# Fitting a nanobody to an AhpC/TSA domain protein

The target is an alkyl hydroperoxide reductase subunit C/thiol specific antioxidant (AhpC/TSA) domain-containing protein from Burkholderiaceae. The modelled site spans its C-terminal helix, a neighbouring helix, and a nearby strand and loop.

Target sequence: MRETGQLSGRGGEVDVIDASVPLLSHDYTHRYLRDVMGRRGLIVIGVDKAGERGFQMLYRFSDICDRLEACGVNVIFVYQKESARHVHDATSRSGARYRQRPCLFLDDDGQFFVGPPHPKSLRVVYLDRDMRRLDTAEIAVRNETWDPLLRAFFAQVIASVMH

Starting nanobody: QVQLVESGGGSVQAGGSLRLSCAASGTTSSIVLYGWFRQAPGKEREGVAALAVAIGMAYYADSVKGRFTVSLDNAKNTVYLQMNSLKPEDTALYYCAAFTGVSTRLYVDLDYFYWGQGTQVTVSA

All structures and changes in binding are computed predictions, not laboratory measurements. Numbering runs sequentially along each chain, with no antibody scheme, and residues belong to the binder unless marked as the target's. Each design builds on the current lead, initially the starting nanobody.

## CDR3 and its neighbours

Problem: How does Y59R/G101A/F113W, spanning CDR2 and CDR3, compare with the start?

Solution: It greatly underperforms in silico. Originally, Tyr59 rests against target Arg151 and Phe113 against target Leu149, but the mutant cannot be placed reliably. Repulsion between arginines or crowding by tryptophan may be responsible.

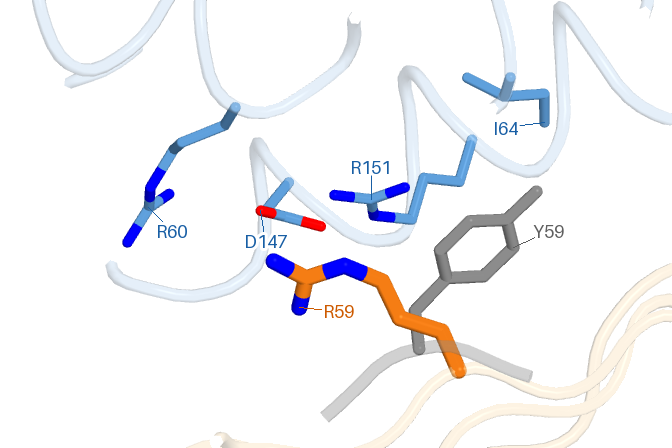
Y59R near target Asp147 and Arg151, with the old side chain gray, the new one orange and target residues blue. Only one of the repeated predictions is pictured each time, with dashes for its possible hydrogen bonds; the discussion ignores those that don't recur across predictions.

Problem: What does G101T/T104G/D109E/Y112A do to CDR3?

Solution: The combination is predicted to be helpful and becomes the current lead. The longer Glu109 forms a salt bridge with target Arg10, while position 104 loses its backbone hydrogen bond to target Asp135. Positions 101 and 112 stay peripheral. The nanobody shifts, bringing framework Phe37 and Arg45 against target Glu144, so the gain may be spread across the interface.

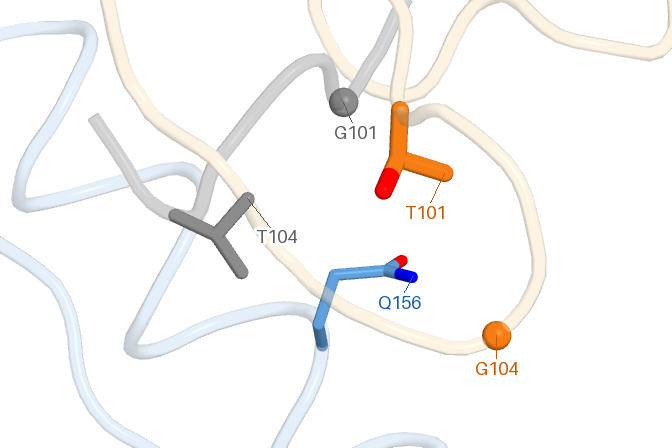
T104G/G101T near target Gln156, with the old binder overlaid on the new pose.

## Along the C-terminal helix

Problem: How does L33Y/Y107R fare?

Solution: It is predicted to be very harmful. In CDR1, Tyr33 keeps leucine's contacts with target Pro148, Arg151 and Ala152, though the pose moves. Tyr107 lies against target Arg10, whereas Arg107 finds no stable partner, possibly because like charges repel.

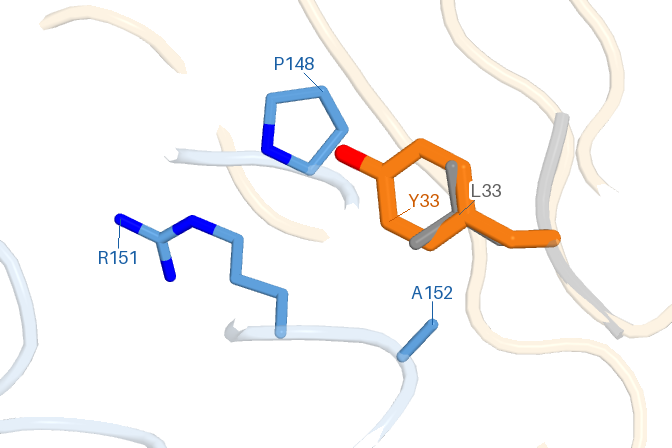
L33Y beside target Pro148, Arg151 and Ala152.

Problem: What follows from V32I/L33K/Y59V/L110R, which alters all three CDRs?

Solution: The design underperforms badly in silico, with no dependable pose. In the current lead, Leu33 and Tyr59 both touch target Arg151. Lysine would put positive charge beside that arginine and valine would remove aromatic packing, either of which could hurt.

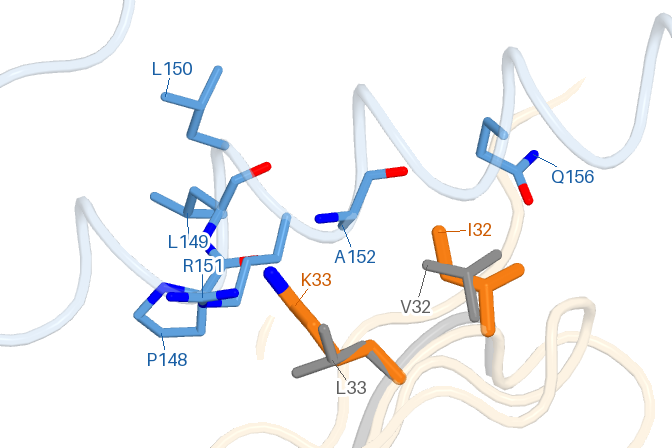
L33K/V32I overlaid on the earlier pose, near target Pro148, Arg151 and Gln156.

Problem: What is the effect of adding aromatic rings with A54Y/I55F/V108F?

Solution: They are predicted to be strongly harmful, and the placement becomes uncertain. Beforehand, Ile55 fits against target Ala155 and Ile158, and Val108 against target Ile139 and Leu149. The rings may be too bulky for this arrangement.

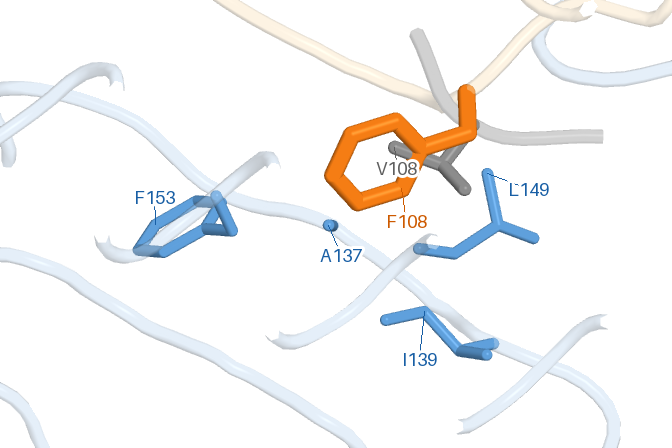
V108F near target Ile139, Leu149 and Phe153.

Problem: How does A52L/T101L/L106S compare with the current lead?

Solution: It outperforms the lead in silico and replaces it. In CDR2, Leu52 reaches target Arg151 and Ala155, where alanine only grazes the latter. In CDR3, Leu101 settles against target Gln156, while Ser106 gives up leucine's contact with target Phe153. The added helix packing plausibly outweighs what is lost as the pose adjusts.

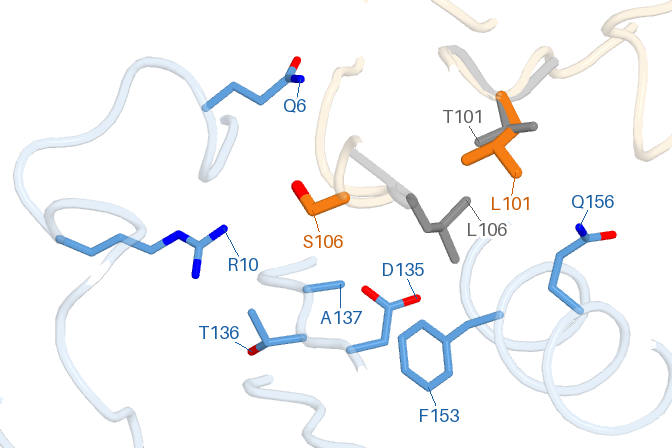
L106S/T101L near target Arg10, Ala137, Phe153 and Gln156.

## The neighbouring helix and the strand

Problem: What happens with M57D/V108F, in CDR2 and CDR3?

Solution: The pair underperforms in silico. Asp57 trades methionine's packing against target Asp63 and Ile64 for a salt bridge to target Arg67. Position 108 leaves target Ile139 for target Ala137 and a backbone hydrogen bond with target Glu138. New polar bonds must repay the cost of shedding water, and these may fall short.

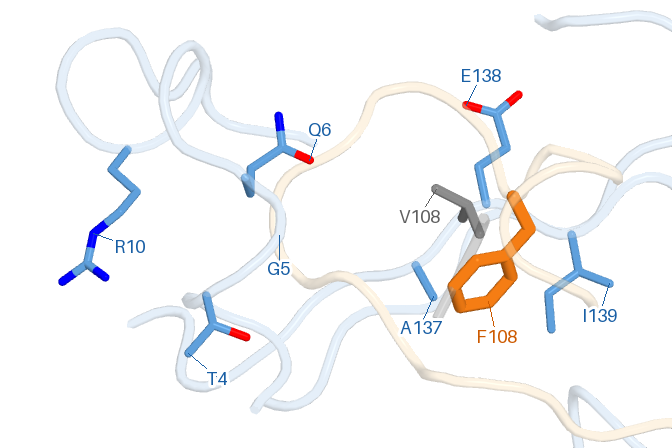
V108F beside target Ala137, Glu138 and Ile139.

Problem: What comes of moving an aromatic ring within CDR2 through L52F/Y59N?

Solution: The change is predicted to be harmless but no improvement, so the current lead stays. Phe52 extends leucine's footprint to target Pro148 and Ala152, and Asn59 still touches target Arg151. Elsewhere Tyr107 gains packing while Met57 and Phe99 lose some, perhaps evening things out.

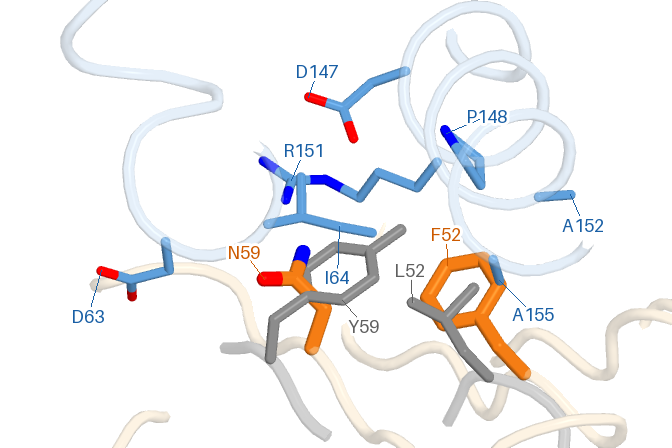
L52F/Y59N near target Pro148, Arg151 and Ala155.

Problem: Where does V32T/M57D/L101Q/Y107L rank?

Solution: It underperforms by a wide margin in silico. The more polar Thr32 and Gln101 no longer pack against target Gln156, and the framework leaves target Glu144. Leu107 only skims the strand. Asp57 again pairs with target Arg67, apparently without making up for the lost packing.

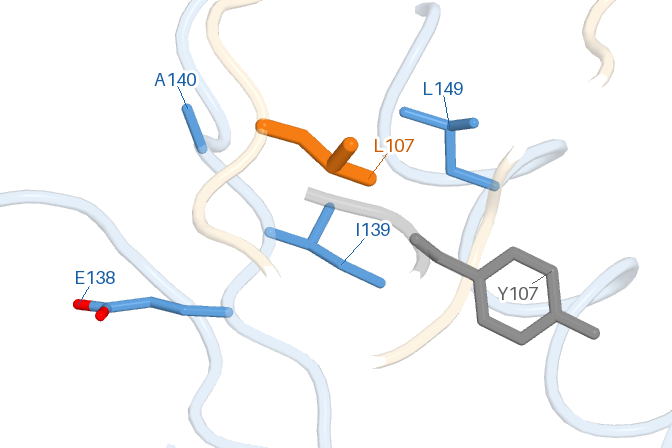
Y107L near target Glu138, Ile139 and Ala140, with the old binder overlaid on the new pose.

Problem: What does making CDR3 more polar with V102S/V108D do?

Solution: It is predicted to be helpful, and both mutations are carried forward. Neither new residue has a lasting target contact, and position 108 lets go of target Ile139. The benefit seems indirect: in the shifted pose, Tyr107 lies against target Ala137 and Ala152, and Glu109 hydrogen-bonds to target Asn143.

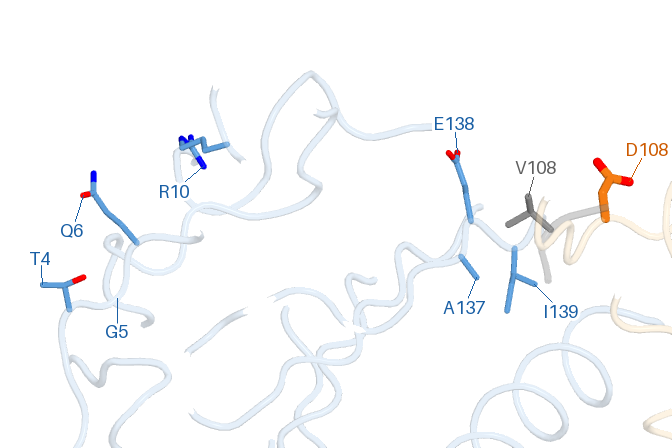
V108D near target Arg10, Glu138 and Ile139.

## The helix ends and the adjoining loop

Problem: How does the modest CDR2 change A54S/I55V perform?

Solution: It underperforms in silico. Ser54 gains a hydrogen bond to target Gln156, but the shorter Val55 misses target Ala159, and Met57 slips off target Asp63. Nonpolar reach may matter more here than an added hydrogen bond.

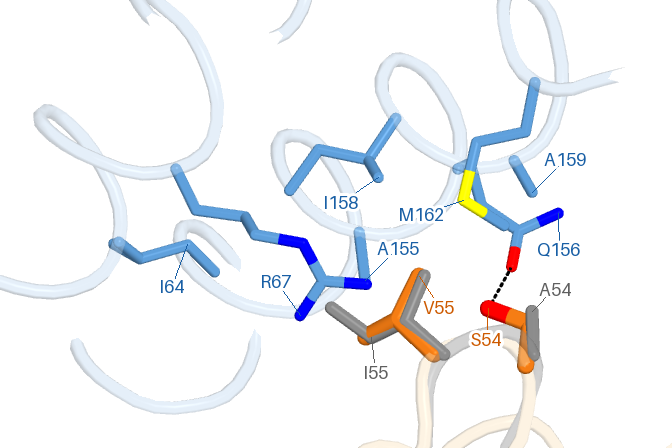
I55V/A54S beside target Ala155, Gln156, Ile158 and Ala159.

Problem: What results from L33A/G104T/D108T/E109D, in CDR1 and CDR3?

Solution: The set is predicted to be harmful. Ala33 loses leucine's contact with target Pro148, and Asp109 loses glutamate's hold on target Asn143 and Thr145. Positions 104 and 108 remain unengaged, making the shortened side chains the likelier causes.

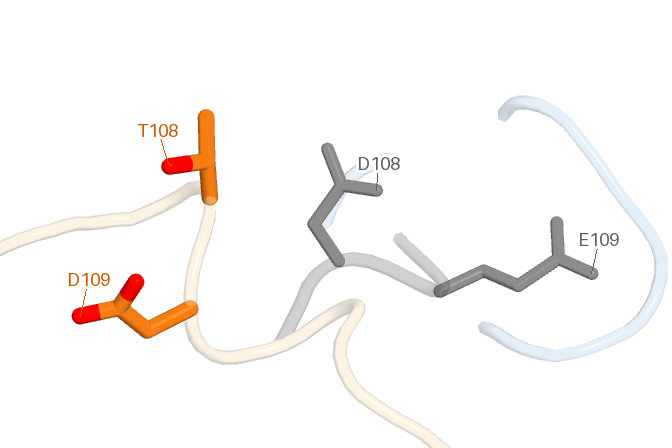
E109D/D108T, with the old binder overlaid on the new pose and no target residue near enough to draw.

Problem: How does the interface respond to I55E/M57K/Y59N/E109H?

Solution: The design underperforms severely in silico and yields no trustworthy pose. Glu55 would bring charge to the nonpolar patch of target Ala155, Ile158 and Ala159, and Lys57 would do so beside target Ile64. His109 might also disturb the bond to target Asn143.

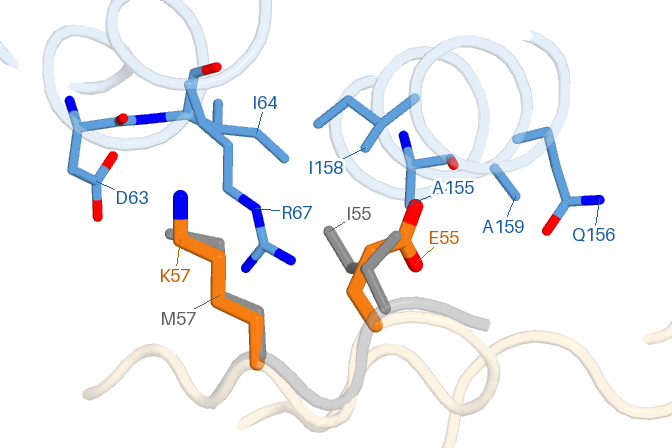
I55E/M57K overlaid on the earlier pose, near target Ile64, Arg67 and Ile158.

Problem: What is the outcome of A54Y/L101M?

Solution: The pair is predicted to be highly harmful. Tyr54 meets target Ala159, and Met101 spreads from target Gln156 onto target Ala152 and Phe153. However, the nanobody moves, pulling Val32 off target Gln156 and the framework off target Glu144. The local gains seem to cost the overall fit.

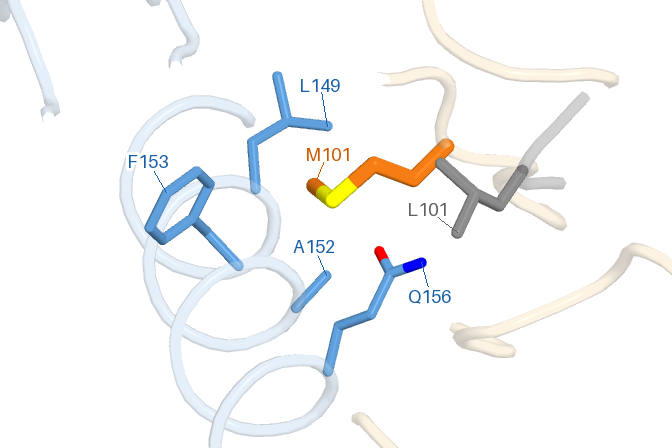
L101M near target Ala152, Phe153 and Gln156.

Problem: How does L52I/A54P/Y59K/F99Y compare?

Solution: It underperforms heavily in silico, leaving no reliable contacts to explain why. Proline may distort CDR2, Lys59 may repel target Arg151, and Tyr99 adds a hydroxyl where phenylalanine meets the nonpolar target Leu149 and Ala152.

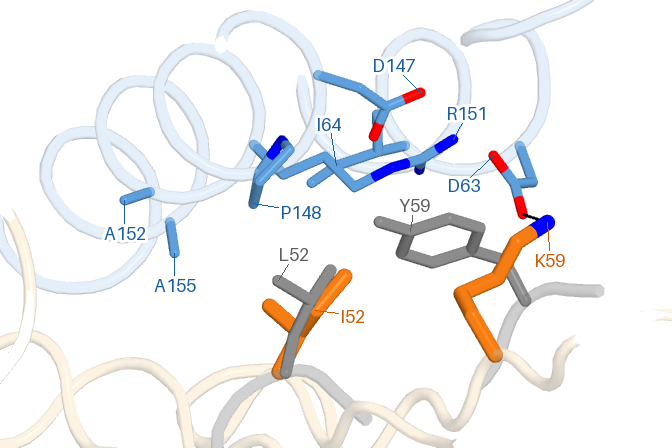
L52I/Y59K near target Ile64, Arg151 and Ala155.

Problem: What does I55N/M57P/L101F/R105L do across CDR2 and CDR3?

Solution: It is predicted to be very harmful, and no clear pose emerges. The mutations replace the helix-facing Ile55 and Met57, enlarge Leu101, and remove the charge that pairs Arg105 with target Asp135. Their effects cannot be separated.

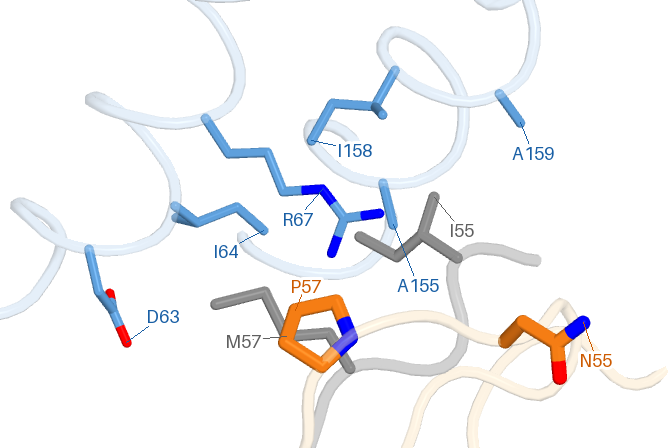
I55N/M57P overlaid on the earlier pose, near target Asp63, Ile64 and Ile158.

## The whole interface

The best design is the lead established by V102S/V108D. It carries A52L/G101L/V102S/T104G/L106S/V108D/D109E/Y112A and far outperforms the start in silico.

Final sequence: QVQLVESGGGSVQAGGSLRLSCAASGTTSSIVLYGWFRQAPGKEREGVAALLVAIGMAYYADSVKGRFTVSLDNAKNTVYLQMNSLKPEDTALYYCAAFTLSSGRSYDELDAFYWGQGTQVTVSA

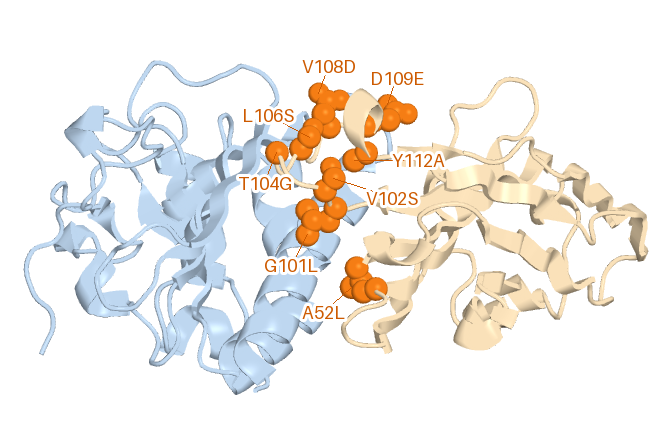
The final complex, with the target pale blue, the binder pale orange and side chains that differ from the start as orange spheres.

The predictions favor a largely hydrophobic face along the target's C-terminal helix. Leu33, Phe99 and Phe113 cover target Pro148, Leu149 and Ala152, while Val32 and Leu101 meet target Gln156. Ile55 covers target Ala155, Ile158 and Ala159, and Met57 reaches the neighbouring helix. Leu52 and Tyr59 lie against target Arg151, where phenylalanine and asparagine together do about as well.

Around that face, they favor an aromatic Tyr107 spanning strand and helix, and long polar side chains: Arg45 for target Glu144, Arg105 for target Asp135 and Glu109 for target Asn143. Positions 102 and 108 can be polar and free of contacts.

Because every mutation comes in a group, the cautions are tentative. The predictions argue against charge at 55 and 57, positive residues near target Arg151, aromatic bulk at 54 and 108, and shorter side chains at 33, 55 and 109.